# Antibody variants against a Bacteroidota copper chaperone

The target is a copper chaperone from Bacteroidota, possibly a single domain of it: MKKLIGLMALILFPFLGSAKADMDTLVFKVSGNCEMCKERIEDALDVKGVKTADWNQKTKMITVVYDKSKITEDKIHELITKAGYETSKKAADQDAYKELPGCCQYDQTQHKPKKSEAKP

The starting binder is an antibody Fv: VH: QVQLQQSGAELVKPGASVKLSCKASGYTETNSWIQWVKQRPGQGLEWIGEINLKSGNTNYNQKFKGKATLTVDTSSSTAYMQLSSLTSEDSAVYYCANLNYPMQYWGQGTTLTVSS VL: DVVMTQTPLSLPVSLGDQASISCRSSQSLRYSNGRSYIHWYLQKPGQSPKLLIYKTSERFSGVPDRFSGSGSGTDFTLKISRVEAEDLGVYFCSQIYKVPITFGGGTKLEIK

Predicted complex (target, then binder):
């Protein structure tokens, strides 16, 4: 019964060692149109090292909170662009972009029509 | 209250073309895409493609390139699908739809019969 | 293209039975929050398809709670806890993750 002090000290040290993370925050533009785009952009960042990702449909800005020891800013941009979304730093993967539903193809909703065909 | 009103049934001969219409009302500026879907009797649903009512931009299922041509009259919010070189395989009910969520809308369908 | 494989093709039931319909995708349909871009429709004779469940498990407005959806990755299930006469018809799953949008082959829910 006289050795309980050593056991309690061991329990306390693991909690102290696990309390710190090397977190940083990124804010940058991601092209997108709609609520479905928000879901797809944020889903692309549902990976280890990303704590939160919040893309704003109106401002086109994403806020990413991440662990710098686990993932880099370059990888965060890469994940978004592989999902078909252009960032302020990096062009979208065009094969991925072309597979998006039309409502998510942000370049196609702002394009002016070349010709209007009204043939009832 | 989005509504999609499709044109009436068509009876056509093989080799001809037909143009089906889908008039949209109640659309918002943020959701202007119309999808076209084919359903043959006793078979599943096939997505043909989609068109933006404002820009006229299209995406096609590769299977239907050359068969279907999608156009739009932006002033009346009416989408059109022309089907060319008709065969009996083109006999189906054709739907126009807005397949985006959380709001989805389907037209009532247009029956096309290709008969020699 | 993402192939949607639906089973069974026909599902005979008695009223009040539980029904279960399976849909499998040829590719993963994962997204954040554990939900996938898969939808379930009911088509009654002479009618357009009607949305029942979207994003795997979300009931569309007015859909009774006896309908539930589940699954992740490539395997998805629609369950009806107690089949009623109004539930009879053909059920389709669909994915909207990638174009072309694709549908399962359908499951006819019918009385034994």
């Amino acid at each position: 019964m006289k050795k309980l002090i050593g056991l309690m000290a061991l329990i306390l040290f693991p909690f102290l060692g696990s309390a710190k993370a090397d977190m940083d925050t990124l804010v940058f533009k991601v092209s997108g149109n709609c609520e479905m785009c928000k879901e797809r952009i944020e889903d692309a960042l549902d990976v280890k090292g990303v704590k939160t990702a919040d893309w704003n449909q109106k401002t086109k800005m994403i806020t990413v909170v991440y662990d710098k020891s686990k993932i880099t800013e370059d990888k965060i941009h890469e994940l978004i662009t592989k999902a078909g979304y252009e960032t302020s730093k990096k062009a979208a993967d065009q094969d991925a972009y072309k597979e998006l539903p039309g409502c998510c193809q942000y370049d196609q909703t702002q394009h002016k029509p070349k010709k209007s065909e009204a043939k009832p | 209250q989005v509504q999609l009103q499709q044109s009436g049934a068509e009876l056509v001969k093989p080799g001809a073309s037909v143009k089906l219409s889908c008039k949209a009302s109640g659309y918002t500026e943020t959701n202007s895409w119309i999808q076209w879907v084919k359903q043959r009797p006793g078979q599943g649903l096939e997505w043909i493609g989609e068109i933006n009512l404002k820009s006229g931009n299209t995406n096609y299922n590769q299977k239907f390139k050359g068969k279907a041509t999608l156009t739009v009259d932006t002033s009346s919010s009416t989408a059109y699908m022309q089907l060319s070189s008709l065969t009996s395989e083109d006999s189906a009910v054709y739907y126009c739809a807005n397949l985006n969520y959380p709001m989805q809308y389907w037209g009532q369908g247009t029956t096309l019969t290709v008969s020699s | 293209d993402v192939v949607m494989t639906q089973t069974p093709l026909s599902l005979p039931v008695s009223l009040g039975d539980q029904a279960s319909i399976s849909c499998r995708s040829s590719q993963s349909l994962r997204y954040s929050n554990g939900r996938s871009y898969i939808h379930w429709y009911l088509q009654k004779p002479g009618q357009s398809p009607k949305l029942l469940i979207y994003k795997t498990s979300e009931r569309f407005s007015g859909v009774p709670d006896r309908f539930s959806g589940s699954g992740s990755g490539t395997d998805f299930t629609l369950k009806i806890s107690r089949v009623e006469a109004e539930d009879l018809g053909v059920y389709f799953c669909s994915q909207i993750y990638k174009v072309p949008i694709t549908f399962g082959g359908g499951t006819k829910l019918e009385i034994k």

All structures and binding outcomes here are computed, not measured. Binder residues carry H: (heavy) or L: (light), target residues have no prefix, and numbering is sequential along each chain.

At the start, H:Trp33 and H:Glu50 hydrogen-bond to the Gly102 backbone, while CDR-H2 reaches Gln108. H:Tyr101 and L:Lys55 meet Glu39 on a target helix, and CDR-L1 lies along Arg40, Asp43 and Asp46. CDR-L3 holds Arg40 through its backbone and pairs L:Lys98 with Glu99. Each mutant is built on and compared with the reference, the best design so far.

## 1. L:Y31L

L:Tyr31 in CDR-L1 rests against Asp43. From what the model says, L:Y31L likely enhances binding.

Leucine keeps that contact, while L:Tyr37 gains Met36 and L:Tyr97 settles against Arg40. The smaller side chain may let its neighbours sit closer to the helix. This mutant becomes the reference.

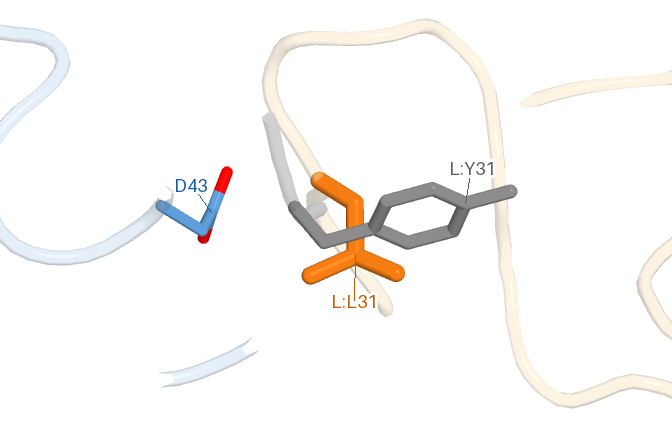
L:Y31L beside Asp43, with the old side chain gray, the new one orange and the target blue. Dashes in these pictures mark polar contacts in a single prediction; the discussion ignores those that don't recur across predictions.

## 2. H:N100H, L:V99I

H:Asn100 in CDR-H3 grazes Cys103, and L:Val99 in CDR-L3 touches Glu99 and Leu100. The pair is a predicted gain for binding.

Histidine sits against Cys103, and isoleucine adds Pro101 while keeping a backbone hydrogen bond to Glu99. Both plausibly fill spare room, though their contributions cannot be separated. Both carry forward.

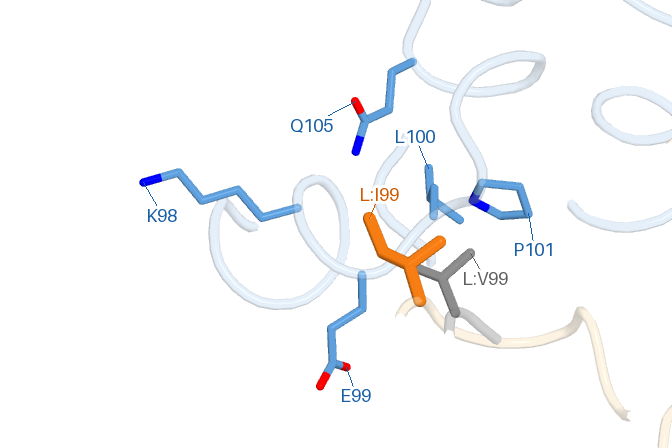
L:V99I with Glu99, Leu100 and Pro101.

## 3. H:S55D, H:T58I, L:L31K

In CDR-H2, H:Ser55 hydrogen-bonds to Gln108 and His111, and H:Thr58 brushes Gln108. L:Leu31 touches Asp43. Carrying these changes, the binder is expected to attach less firmly.

The pose shifts, H:Asp55 bonds through its backbone to Lys115, and H:Ile58 skims Pro113. L:Lys31 finds no lasting partner despite the nearby acids. Lost Gln108 contacts may add to the cost. The reference stays.

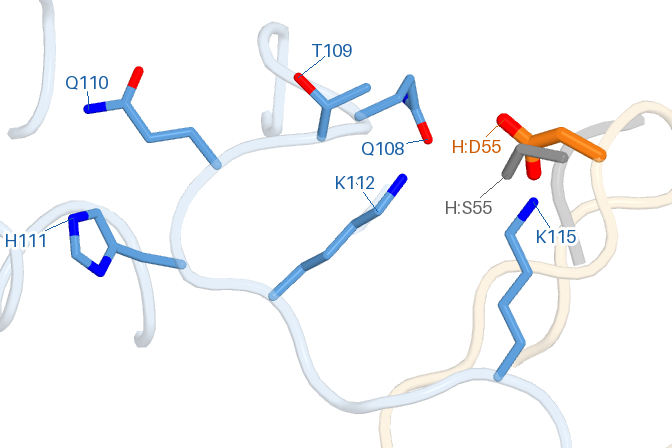
H:S55D with Gln108, His111 and Lys115.

## 4. H:N57D, L:S32D, L:I99L

H:Asn57 bonds to the Gln108 and Gln110 backbones, L:Ser32 bonds to Asp43 and Asp46, and L:Ile99 spans Glu99 to Pro101. Together, the changes give a predicted affinity that is severely compromised.

L:Leu99 keeps its contacts, but both aspartates lose their predecessors' hydrogen bonds as the binder moves. Repulsion between L:Asp32 and the target's acids is a plausible cause. Nothing is kept.

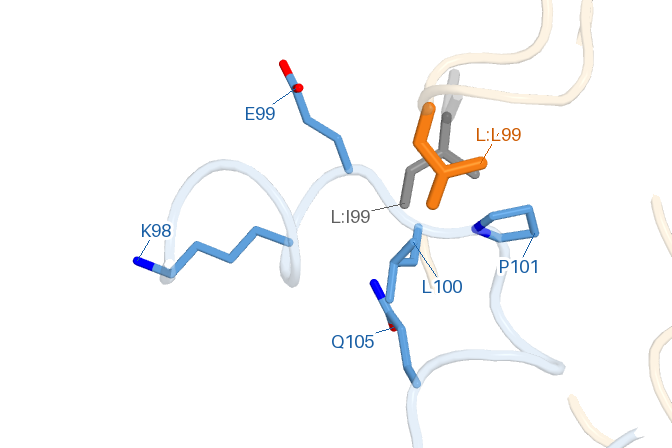
L:I99L with Glu99, Leu100 and Pro101.

## 5. H:N57R, H:T58D, H:N59Q

All three original residues meet Gln108, H:Thr58 only faintly, and H:Asn59 also bonds to Gln105. The model suggests that this set diminishes binding.

H:Arg57 and H:Gln59 bond to Gln105, and H:Asp58 forms a salt bridge with Lys114. In the altered pose, however, H:Trp33 loses its bond to Gly102 and H:Ser55 its bond to Gln108, which may outweigh the additions. The reference stands.

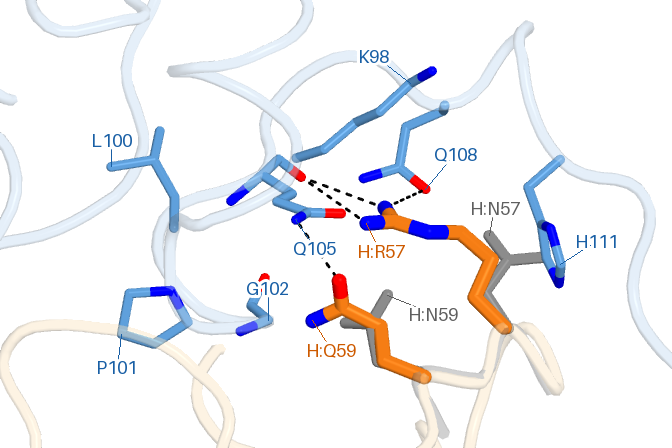
H:N57R and H:N59Q with Gln105, Gln108 and His111.

## 6. L:Y97W, L:I99L

L:Tyr97 leans on Arg40, and L:Ile99 shares a backbone bond with Glu99. The pair is roughly binding-neutral in the model.

Tryptophan extends to Met36 and Glu39, while leucine lets go of Glu99. Gains and losses may cancel, and neither change is kept.

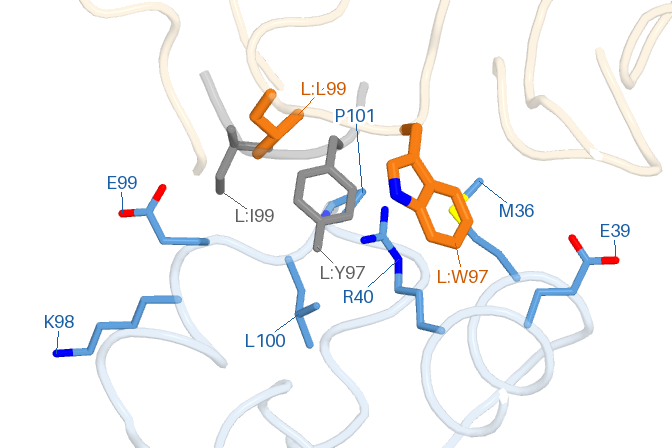
L:Y97W and L:I99L with Met36, Arg40, Glu99 and Pro101.

## 7. H:W33Q, H:N52S, L:L31R

H:Trp33 in CDR-H1 covers Gly102, Cys103 and Gln108, H:Asn52 grazes Gln108 and Thr109, and L:Leu31 meets Asp43. With these changes, the binder is predicted to hold less firmly.

The pose moves, glutamine lacks the bond to Gly102, and serine makes no stable contact. L:Arg31 forms salt bridges with Glu39 and Asp43 but lies near Arg40. That like charge and the missing indole ring could each offset the new pairings. The reference is unchanged.

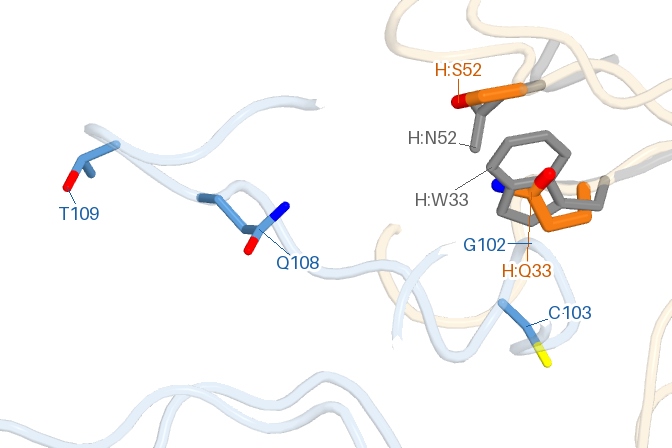
H:W33Q and H:N52S with Gly102, Cys103, Gln108 and Thr109.

## 8. H:N57K, L:S32Y, L:G34S

H:Asn57 bonds to Gln108 and Gln110, L:Ser32 bonds to Asp43 and Asp46, and L:Gly34 has no regular partner. Introduced together, the changes give an improved computed affinity.

The binder resettles with L:Tyr32 against Ala44, Val47 and Leu79, L:Ser34 on Asp43, and L:Leu31 reaching Arg40. H:Lys57 only brushes the target's Tyr97 and Gln105. A broader CDR-L1 footprint may more than repay the heavy chain's lost Gln108 contacts. All three changes enter the reference.

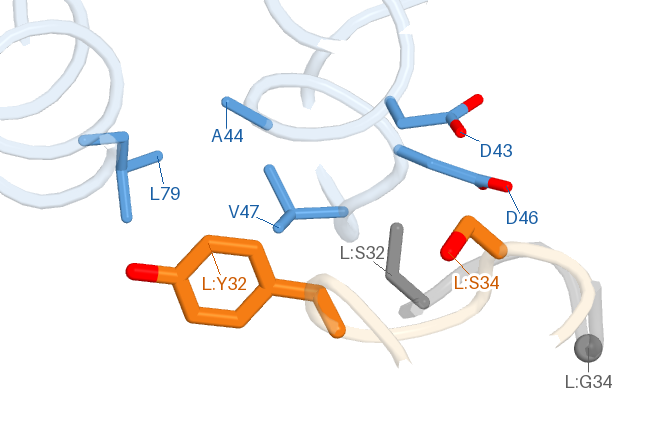
L:S32Y and L:G34S with Asp43, Ala44, Val47 and Leu79, the old binder overlaid on the new pose.

## 9. H:W33L, L:Y32M, L:N33H, L:Y37R

H:Trp33 bonds to Gly102, L:Tyr32 covers the Val47 patch, L:Asn33 bonds to the Asp46 backbone, and L:Tyr37 engages Arg40 and Asp43. By the model's account, these changes likely diminish binding sharply.

No reliable pose emerges, so new contacts cannot be read. Replacing several hydrogen-bonding side chains at once may remove too much support. The mutant is dropped.

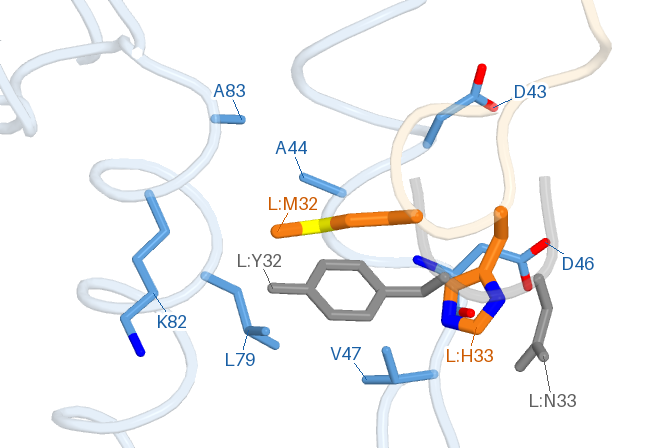
L:Y32M and L:N33H with Asp43, Asp46, Val47 and Leu79.

## 10. H:T30S, H:E50Y, H:K57Y

H:Glu50 bonds to the Gly102 backbone. H:Thr30 lightly touches Cys34 and Gln57, and H:Lys57 skims Tyr97 and Gln105. The set is a large predicted loss for binding.

H:Ser30 makes no lasting contact, H:Tyr57 meets Gln108, and H:Tyr50 touches Gly102 without bonding. H:Trp33 also loses its bond there. A bulky ring in place of the carboxylate may drive the accompanying shift in pose. The reference stays.

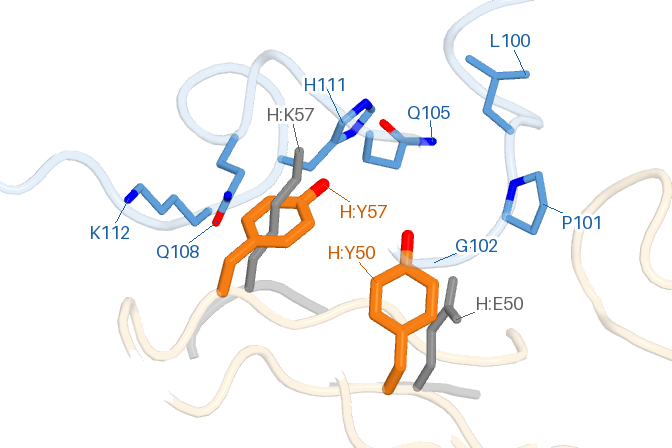
H:E50Y and H:K57Y with Gly102, Gln105 and Gln108.

## 11. L:I101L

L:Ile101 in CDR-L3 has no persistent target contact. Carrying L:I101L, the binder is expected to attach about as firmly.

Leucine also stays clear of the target, which probably explains the indifference. Isoleucine is retained.

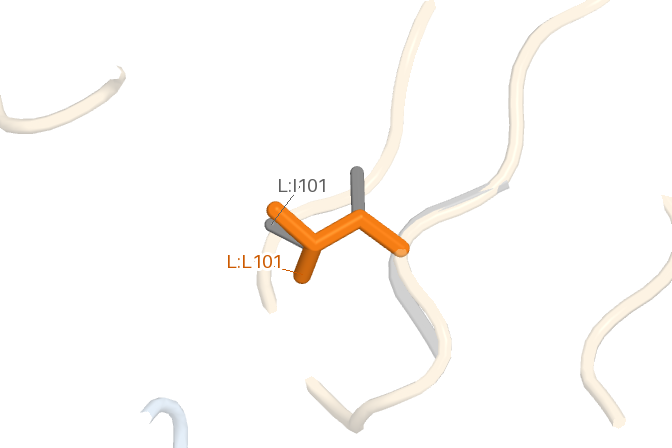
L:I101L, with no target residue near enough to draw.

## 12. H:N31Q, L:N33Y, L:I96T, L:Y97H

H:Asn31 grazes Cys103, L:Asn33 holds Asp46, and the L:Ile96 and L:Tyr97 backbones bond to Arg40. The changes leave the modelled affinity compromised.

Both Arg40 bonds survive, and H:Gln31 has no steady partner. L:Tyr33 trades the Asp46 bonds for contact with Arg40 and Asp43, while H:Tyr101 releases Glu39. Those lost polar anchors may explain the decline. Nothing carries forward.

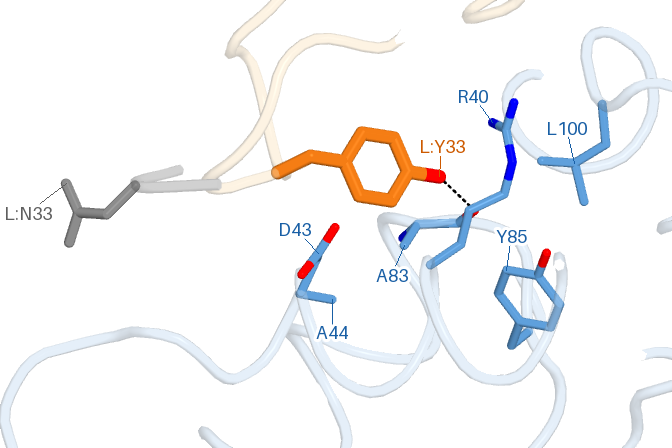
L:N33Y with Arg40 and Asp43, the old binder overlaid on the new pose.

## 13. H:E50Y, H:K57N, L:Y97W, L:I99L

H:Glu50 bonds to Gly102, H:Lys57 lies loosely by Gln105, and the L:Tyr97 and L:Ile99 backbones hold Arg40 and Glu99, respectively. The model indicates that this combination greatly diminishes binding.

In a shifted pose, H:Tyr50 bonds to Leu100 and Gln105, H:Asn57 meets Gln110, and L:Trp97 spreads along the helix. L:Leu99 loses the backbone bond, and L:Leu31 leaves Arg40 and Asp43. The light-chain pair is about neutral in mutant 6 and H:E50Y recurs from mutant 10, so suspicion falls on H:Tyr50, though it is never tested alone. The reference stands.

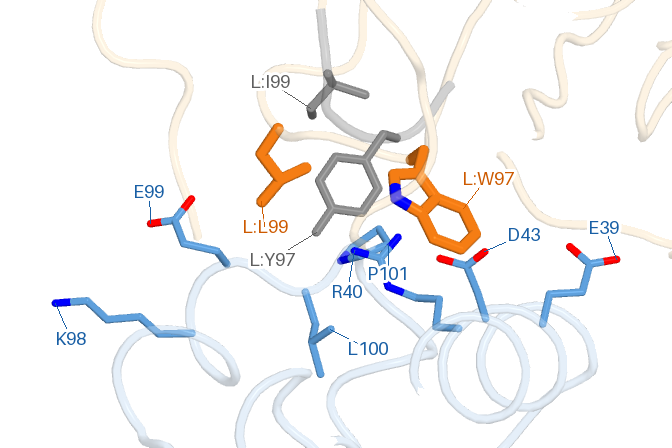
L:Y97W and L:I99L with Glu39, Arg40, Asp43 and Glu99.

## 14. L:Y32G, L:S36A, L:I96V, L:Y97L

L:Tyr32 covers Ala44, Val47 and Leu79, L:Ser36 has no steady partner, and L:Ile96 and L:Tyr97 make backbone bonds to Arg40. The set is a computed gain for binding.

L:Leu97 keeps its Arg40 bond, L:Gly32 and L:Val96 only skim the target, and L:Ala36 stays clear. The contacts do not explain the gain, though the L:Tyr32 ring appears dispensable. All four changes join the reference.

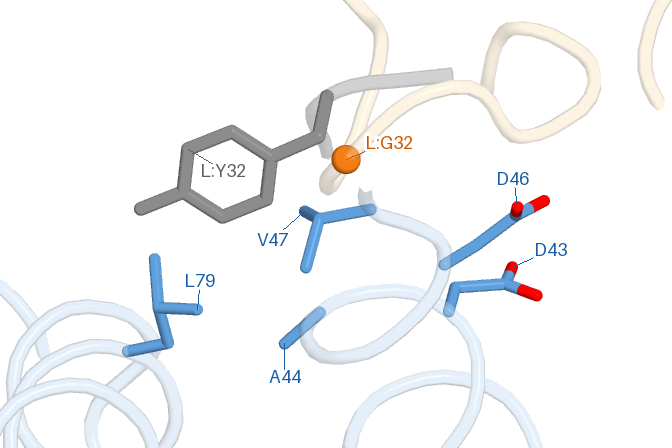
L:Y32G with Ala44, Val47 and Leu79.

## 15. L:L97E

L:Leu97 holds Arg40 through its backbone. Carrying L:L97E, the binder is predicted to attach far less firmly.

That bond persists and L:Val96 gains one to Arg40, so the contacts offer no explanation. Glutamate forms no salt bridge with Arg40, and an unpaired charge near this acidic helix may be costly. Leucine stays.

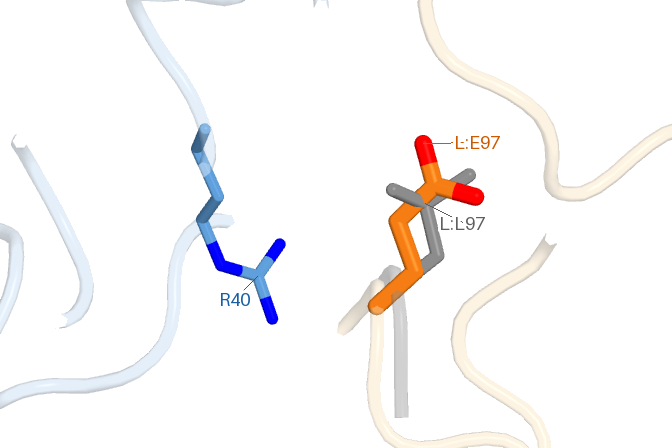
L:L97E beside Arg40.

## The final design and the target's preferences

Mutant 14 is the best overall, with a confidently modelled interface and far better predicted binding than the start. It carries H:N57K, H:N100H, L:Y31L, L:S32G, L:G34S, L:S36A, L:I96V, L:Y97L and L:V99I.

Its sequence: VH: QVQLQQSGAELVKPGASVKLSCKASGYTETNSWIQWVKQRPGQGLEWIGEINLKSGKTNYNQKFKGKATLTVDTSSSTAYMQLSSLTSEDSAVYYCANLHYPMQYWGQGTTLTVSS VL: DVVMTQTPLSLPVSLGDQASISCRSSQSLRLGNSRAYIHWYLQKPGQSPKLLIYKTSERFSGVPDRFSGSGSGTDFTLKISRVEAEDLGVYFCSQVLKIPITFGGGTKLEIK

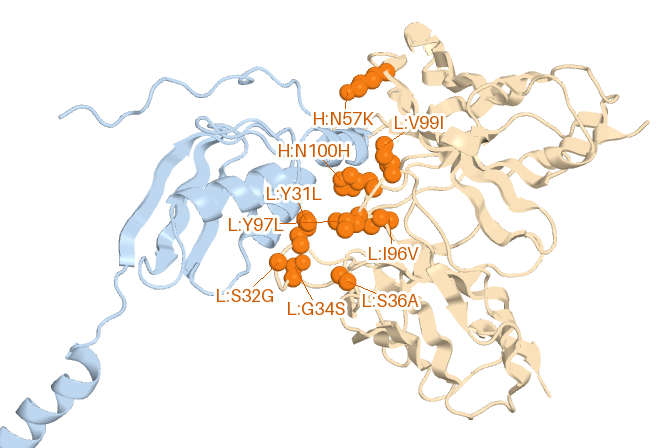
The final complex, with the target pale blue, the binder pale orange and side chains that differ from the start as orange spheres.

Along Met36 to Asp46, the predictions favor compact nonpolar contact surrounded by polar anchors. L:Leu31, the only improvement isolated by a single change, lies on Arg40, Asp43 and Ala44. L:Asn33 bonds to the Asp46 backbone, L:Tyr37 to Asp43 and H:Tyr101 to Glu39. L:Lys55 pairs with Glu39 and Asp43, and H:His100 rests on Met36.

Along Glu99 to Gln105, they favor aromatic H:Trp33 and acidic H:Glu50 at Gly102, branched L:Ile99 against Leu100 and Pro101, and basic L:Lys98 at Glu99. H:Lys57 and H:Asn59 supply hydrogen bonds to Gln105, while the early Gln108 contacts appear replaceable.

The clearest thing to avoid is glutamate in place of L:Leu97. With less certainty, because the changes come in groups, the predictions also disfavor a positive charge replacing L:Leu31, aspartate at L:32, tyrosine at H:50, and the loss of H:Trp33 or L:Asn33. They favor preserving the existing anchors over adding salt bridges or larger rings at their expense.